Scientist: A phenylalanine sits on a strand in the middle of this site. The target is a CRAL-TRIO domain-containing protein from the fungal family Chaetomiaceae, possibly just one domain of it.

Target sequence: MVRLKYGIHTVFISAMIDWPFSRLTAELLSILRDRYPDGLTASIRQPQLIPIPASDSDAKVAYALPKNPSDLAQGWKSINARETDVLGKKGVADMSSVAFAFLGPDADEAQPEFVVEVPVLEEEASLRGDDDQED

Starting minibinder, 66 residues: GPFPTAEELRRLLERVYGNDPDRLIERMLGGTHPIAFRIRSESEIDAFVRAIKAAIREFEEELRRQ

Folding the sequences together gives this model.
């Protein structure tokens, strides 16, 4: 099981660690096209939709693991995976959080940017205790 | 479609949490922290339940910040 993250979205895929990334990408795109045909939201504060690639031949997806698995707010490190690389050999484990980004002709393919907005990863990562006002 | 309905997800969460899942499902499916998944077999249910629990915990952390 992997938790794929982009913007405000989380996609759960029952992937095996012996899968190639090409299989993960195919399953991810199938789910995204069915569920979010109008695109993805990068941030609740910036509601511009990011289009999902319409064709598998144009769909290049970059993946990243958390720099710190215990604190996703510290950011993401690109896996630099090839389509034939195996998930487990690139550090993807069961229940891993994995960021994704679309690489296209119009995007900067050299340096993918991973945009993830989750409650634990927000700017207040140093403010873990102030969220619970039990009084 | 191939995705669980809100009722199917509600019954799954009630079995595991005993919470008020309608508010959490509504927020997750169409709110500020949407999730998506596809269940292809019954053997995957326990893995999805674990993953959904993790997403709910992350979501509850955000709710406490309001």
């Amino acid at each position: 099981m992997v938790r794929l993250k982009y913007g405000i979205h989380t996609v759960f895929i029952s992937a095996m660690i012996d899968w190639p990334f090409s299989r993960l990408t195919a399953e991810l795109l199938s789910i995204l096209r069915d569920r979010y045909p109008d695109g993805l939201t990068a941030s609740i504060r910036q509601p511009q939709l990011i289009p999902i690639p319409a064709s598998d031949s144009d769909a290049k997806v970059a993946y990243a693991l958390p720099k710190n698995p215990s604190d996703l707010a510290q950011g993401w490190k690109s896996i630099n995976a090839r389509e034939t690389d195996v998930l487990g050999k690139k550090g993807v484990a069961d229940m891993s959080s994995v960021a994704f980004a679309f690489l296209g002709p119009d995007a900067d393919e050299a340096q993918p940017e991973f945009v993830v907005e989750v409650p634990v990863l927000e700017e207040e990562a140093s403010l873990r205790g102030d969220d619970d006002q039990e009084d | 479609g191939p995705f669980p309905t809100a009722e199917e997800l509600r019954r799954l969460l009630e079995r595991v949490y005993g919470n008020d899942p309608d508010r959490l499902i509504e927020r997750m499916l169409g709110g500020t922290h949407p999730i998506a998944f596809r269940i292809r077999s019954e053997s995957e249910i326990d893995a999805f339940v674990r993953a959904i629990k993790a997403a709910i915990r992350e979501f509850e952390e955000e709710l406490r910040r309001q």

Colleague: That is target F12, and the binder's strand and third helix both lie against it. Every structure and binding effect here is a model's prediction, not an experimental finding.

Scientist: In the first round, could I35V with E58L boost binding? Binder I35, on the strand, rests on target F12, while E58, on the third helix, forms salt bridges with target R3 and K5.

Colleague: No, the pair is predicted to reduce binding, so the starting design remains the current lead. No reliable pose emerges. Valine shortens the reach toward F12 and leucine removes a charge, and either could be responsible.

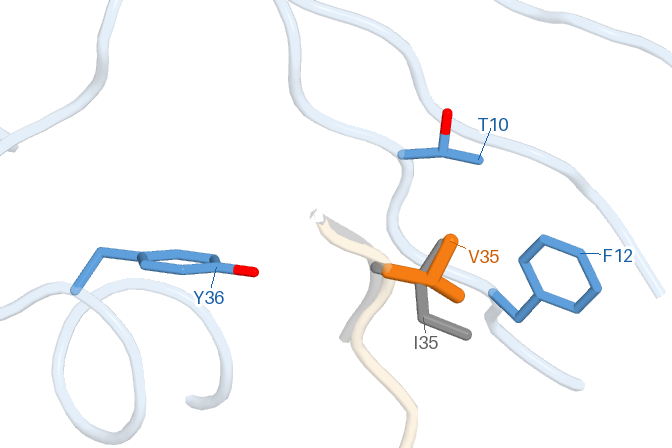
Binder edit I35V near target T10, F12 and Y36, with the old side chain gray, the new one orange and target residues blue. Throughout, dashed lines are the polar contacts of just the one model drawn; a bond that most other predictions lack is treated as absent in the text.

Scientist: Would A36S with E58F compromise the hold? Binder A36 pairs its backbone with target T10 and F12 and touches R35 and Y36, while E58 has those salt bridges.

Colleague: Yes, the predicted hold weakens severely, and the binder's placement becomes uncertain. Serine can keep backbone hydrogen bonds, but may bring a hydroxyl into a snug spot. Phenylalanine cannot replace the acid's charge pairing.

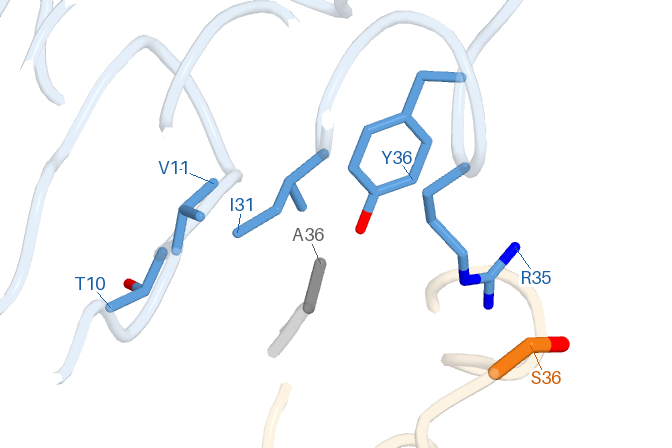
A36S overlaid near target T10, V11, R35 and Y36.

Scientist: If F3Y and R38I were made, would binding suffer? Both are loop positions. Binder F3 lies against target I31, D34 and R35. R38 hydrogen-bonds to target S30, touches I31 and pairs with D34.

Colleague: Yes, predicted binding suffers badly, with no trustworthy pose. Isoleucine cannot supply arginine's polar bonds to that target helix, though tyrosine's added hydroxyl may also matter.

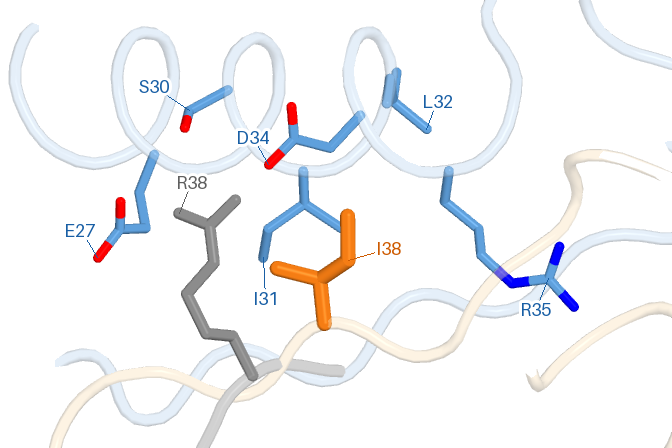
R38I overlaid near target S30, I31 and D34.

Scientist: In which direction do E44I and F48L push binding? On the third helix, binder E44 touches target S14, and F48 covers target M1, F12 and S14.

Colleague: Downward, by prediction, and the pose is unresolved. Leucine may cover that patch less well than a ring, or isoleucine may suit the serine poorly.

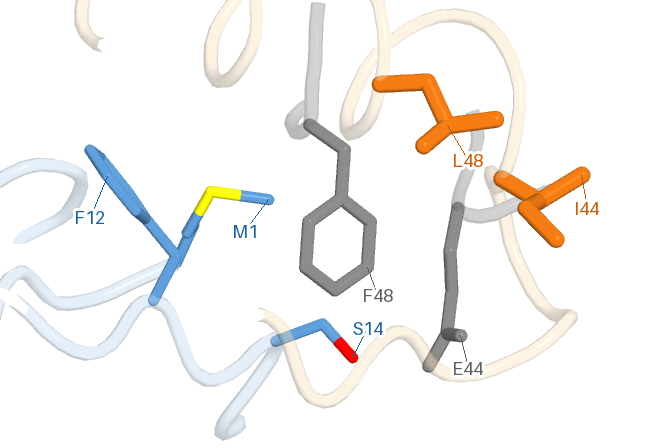
F48L and E44I near target M1, F12 and S14.

Scientist: If you tried R38W with E44S, what would you anticipate? Binder R38 grips target S30, I31 and D34, and E44 meets target S14.

Colleague: A steep predicted decline, without a dependable pose. Like isoleucine, tryptophan forfeits the salt bridge to D34. That suggests the charge matters, although serine's shorter reach could contribute.

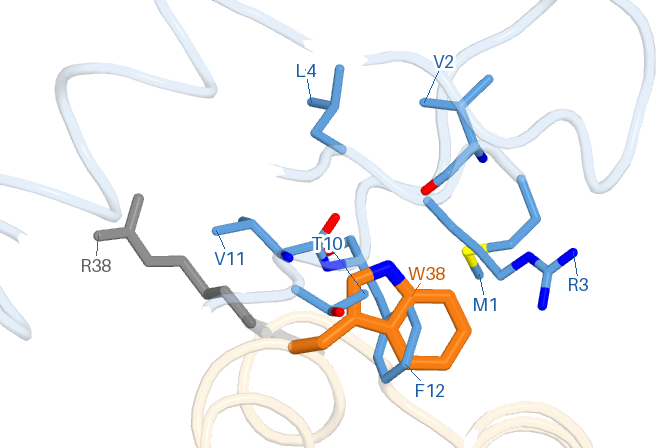
R38W overlaid with target R3, T10, V11 and F12.

Scientist: How do A36E and R65H change affinity? Binder A36 sits in the strand pairing, against target R35 and Y36. R65, near the third helix's end, has no lasting contact.

Colleague: They are expected to lower it, and no pose is convincing. Glutamate might seem a partner for target R35, but this and the serine round hint that the spot prefers something small and nonpolar. Neither isolates it.

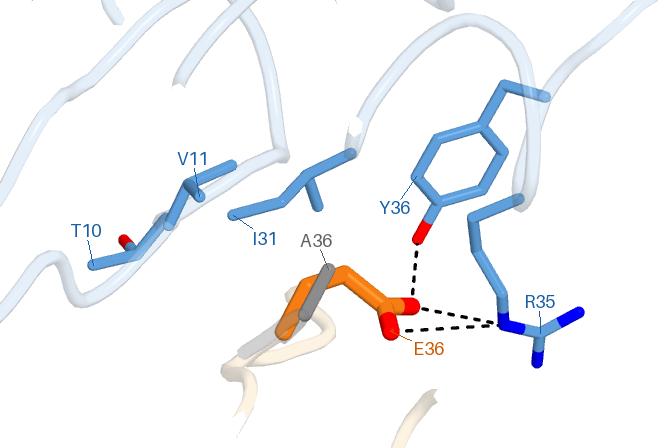
A36E near target T10, I31, R35 and Y36.

Scientist: Could H33Q with E62Q boost binding? Binder H33, in a loop, and E62, on the third helix, both touch target P119.

Colleague: Yes, they are predicted to boost it, and both enter the current lead. Q33 only grazes target I8 and P119. Q62 keeps P119, adds target D71 and L72, and hydrogen-bonds to the L72 backbone. A neutral amide plausibly approaches D71 more easily than an acid does, though Q33 may share the credit.

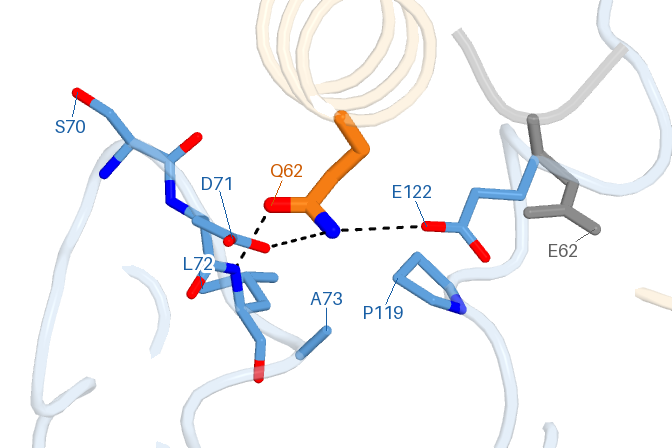
E62Q, with old and new binders overlaid, near target D71, L72 and P119.

Scientist: Would R40Q with A54I compromise the hold? Binder R40, in a loop, pairs with target E27. A54, on the third helix, just brushes target R3 and M95.

Colleague: Unlikely; the modelled hold stays about the same, and neither edit is kept. Q40 scarcely reaches E27, while I54 settles against M95. Elsewhere, binder E44 gains contact with target S14 and F48 loses target M1. Gains and losses may cancel.

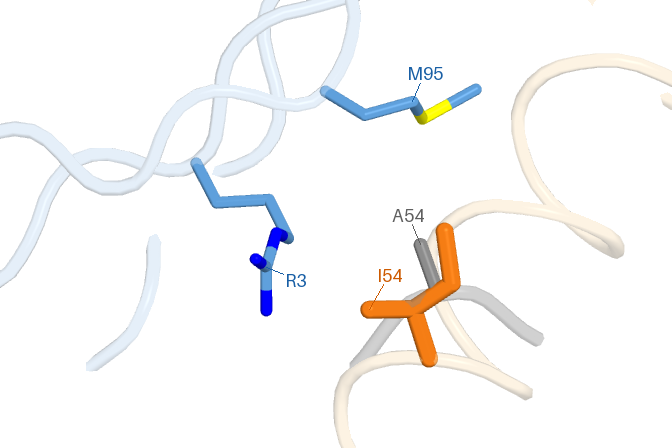
A54I near target R3 and M95.

Scientist: If A51L and Q62F were made, would binding suffer? Binder A51, on the third helix, nestles among target M1, F12 and M95. Q62 touches target D71, L72 and P119 and bonds to the L72 backbone.

Colleague: Yes, heavily in the prediction, which finds no secure pose. Leucine may overfill a space suited to alanine, and phenylalanine's ring cannot make the amide's hydrogen bond.

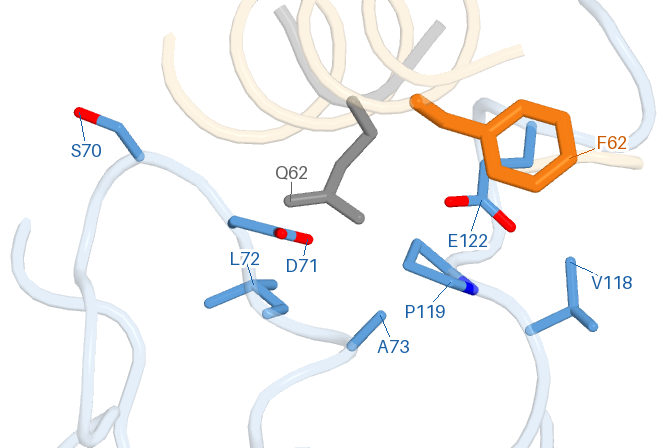
Q62F overlaid near target D71, L72 and P119.

Scientist: In which direction do D22E and P34R push binding? Binder D22, on the second helix, has no stable contact. P34, on the strand, touches target I8 and H9 and pairs its backbone with T10.

Colleague: Upward, as modelled, and the current lead takes both. E22 reaches target R35 for a salt bridge. R34 keeps proline's contacts and adds backbone pairing with target I8, and binder F37 gains a backbone hydrogen bond to target R35. Arginine has the backbone NH that proline lacks, which probably extends the pairing, while glutamate outreaches aspartate. Either or both could explain the gain.

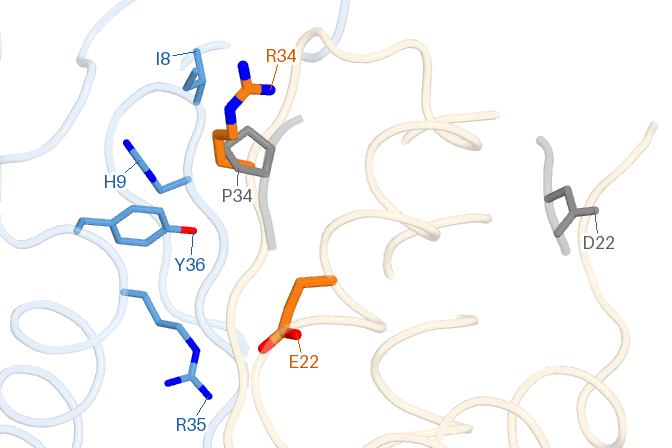
P34R and D22E near target I8, H9, R35 and Y36.

Scientist: If you tried I52E with F59Y, what would you anticipate? On the third helix, binder I52 leans on target F12 and F59 on target P119.

Colleague: A large expected decline, with the pose in doubt. Burying an acid against F12 without a countercharge is a plausible cause, though tyrosine's hydroxyl cannot be excluded.

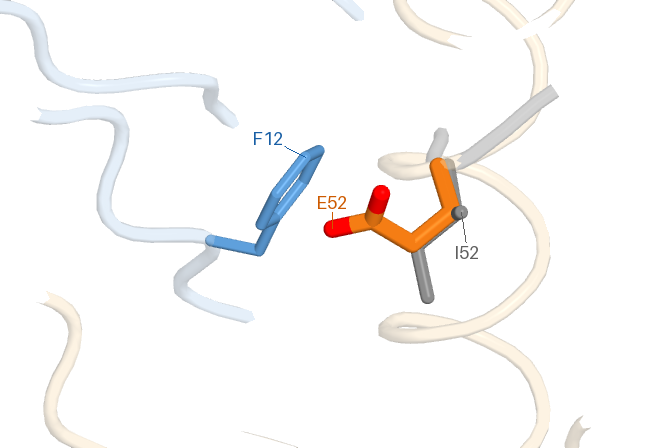
I52E overlaid beside target F12.

Scientist: How do E26F and L63H change affinity? Binder E26, on the second helix, skims target Y36. L63, on the third, lies against target V120 and L121.

Colleague: They lower the computed affinity sharply. F26 finds no lasting partner, and H63 keeps only V120. Binder F59 picks up V120 and L121, but binder I35, F48 and A55 lose contacts with target Y36, S14 and F12, respectively. Histidine may fit this greasy stretch poorly, and the central losses suggest wider disturbance.

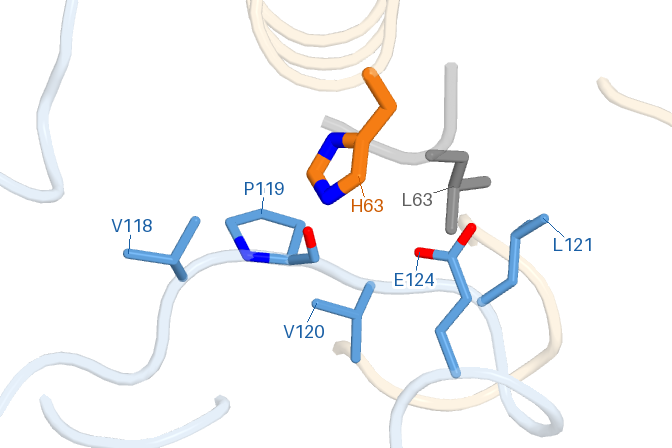
L63H near target P119, V120 and L121.

Scientist: Could E44L with E58N boost binding? Binder E44 now hydrogen-bonds to target S14. E58 pairs with target R3 and K5, touches L72 and hydrogen-bonds to S97.

Colleague: No, they are expected to reduce it greatly. Neither new residue holds a contact, and the binder shifts, rearranging contacts around its strand. Removing polar anchors from both positions may let the helix slip.

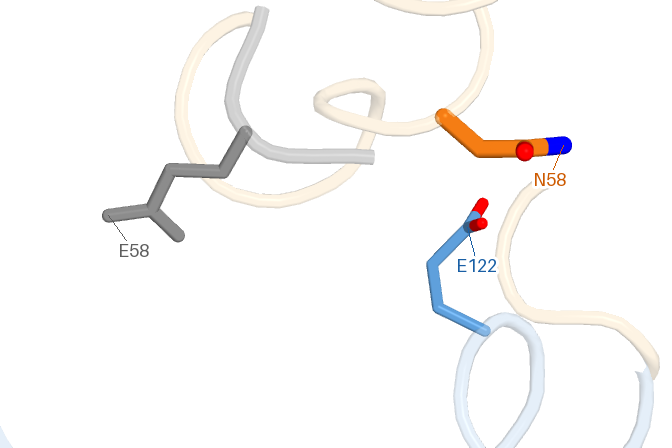
E58N, with old and new binders overlaid, shown with target E122.

Scientist: Would Q33H with F48Y compromise the hold? Binder Q33 lightly touches target I8, E117 and P119, and F48 covers target M1, F12 and S14.

Colleague: Yes, they are predicted to compromise it. Yet the restored H33 touches and hydrogen-bonds to target I8 and T10, and Y48 keeps phenylalanine's partners. The contacts don't explain this result.

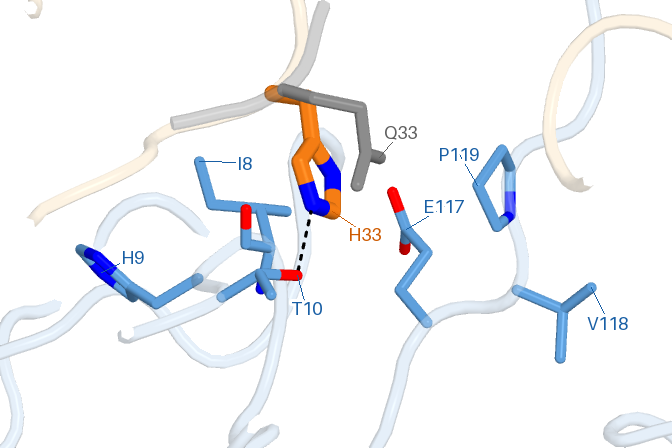
Q33H near target I8, T10 and P119.

Scientist: If E44D and L63F were made, would binding suffer? Binder E44 bonds to target S14, and L63 rests on target V120 and L121.

Colleague: Yes, predicted binding suffers. D44 preserves the hydrogen bond, but F63 retains only L121. A flat ring may follow this loop less well than leucine, though the shorter acid could also cost something.

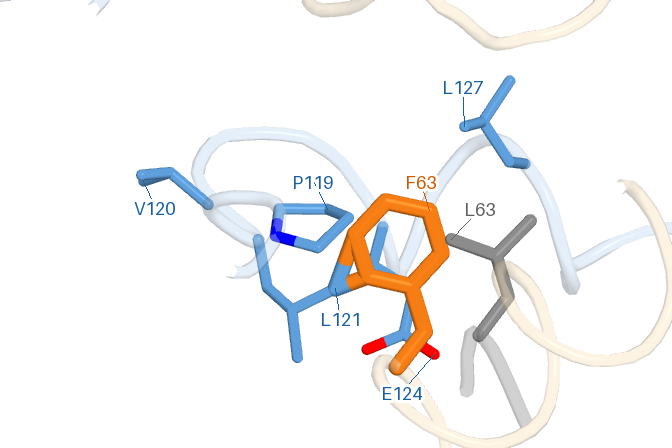
L63F near target P119, V120 and L121.

Scientist: In which direction does L63F push binding alongside E58D? Binder L63 has target V120 and L121, and E58 reaches target R3, K5, L72 and S97.

Colleague: Downward, in the model. D58 keeps only the R3 salt bridge, suggesting that length matters as well as charge. F63 touches P119 and L121 but again misses V120.

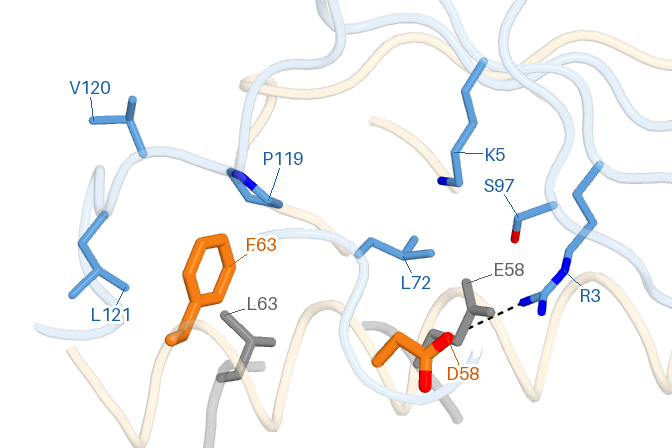
E58D and L63F near target R3, K5, S97, V120 and L121.

Scientist: If you tried R40K with F48Y, what would you anticipate? Binder R40 pairs with target E27, and F48 sits on target M1, F12 and S14.

Colleague: A predicted decline. K40 keeps E27 but lies near the like charge of target R23, and Y48 has no persistent contact. Binder I35, A36 and E58 also lose contacts with target Y36, R35 and S97, respectively. Both tyrosine variants fare worse, so its hydroxyl may be unwelcome, though their contacts differ and each carries another edit.

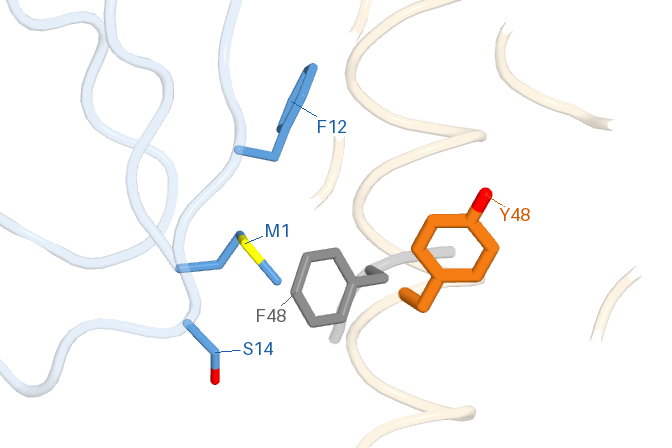
F48Y near target M1, F12 and S14.

Scientist: How do A54L and A55E change affinity? On the third helix, binder A54 hardly reaches target R3, and A55 touches target F12.

Colleague: They raise the computed affinity, and both join the current lead. L54 lies against target R3 and M95. E55 keeps F12 and forms salt bridges with R3 and K5, while binder E58 gives up target K5 and S97. Unlike the glutamate tried at binder position 52, this one finds countercharges, which may be why it fits beside the ring. Leucine's added contact could help too.

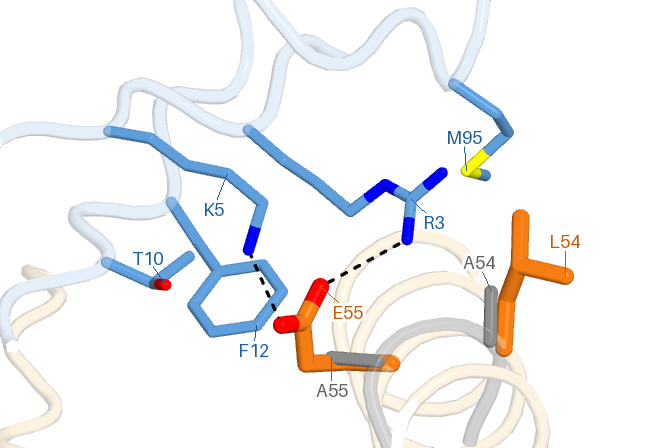
A55E and A54L near target R3, K5, F12 and M95.

Scientist: Which design comes out best overall?

Colleague: That one, carrying D22E, H33Q, P34R, A54L, A55E and E62Q. It is predicted to bind far better than the start, with a confidently modelled interface.

Final sequence: GPFPTAEELRRLLERVYGNDPERLIERMLGGTQRIAFRIRSESEIDAFVRAIKLEIREFEEQLRRQ

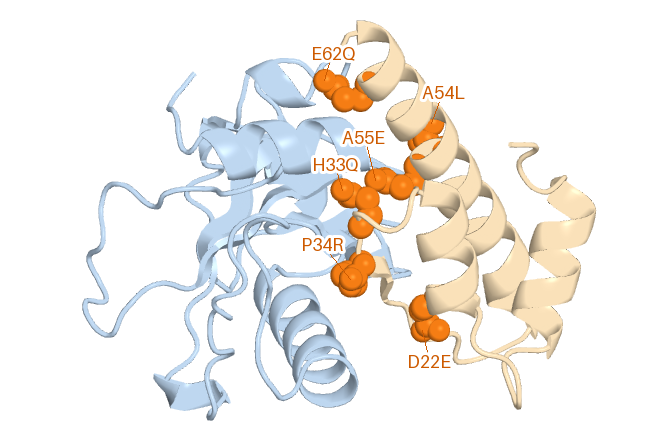
The final complex, with the target pale blue, the binder pale orange and side chains that differ from the start as orange spheres.

Scientist: So what does this target want from a binder?

Colleague: The edits come in pairs, so preferences at single positions are inferences. The predictions favor a strand whose backbone pairs with target I8, T10 and F12, using a non-proline residue at binder position 34 and a small alanine at 36. Around target F12, M1 and M95, they favor nonpolar cover from binder I35, F37, F48, A51, I52 and L54.

Around that core, they favor long side chains of complementary charge: binder E55 and E58 for the target's R3 and K5 patch, E22 for target R35, R38 for target D34 and R40 for target E27. Along the target loop from V118 to L121, they favor binder F59, a neutral Q62 and an aliphatic L63.

They disfavor extra bulk at binder position 51, an unpartnered acid at 52, leucine or tyrosine at 48, rings at 62 or 63, and loss of charge or reach at 38 or 58.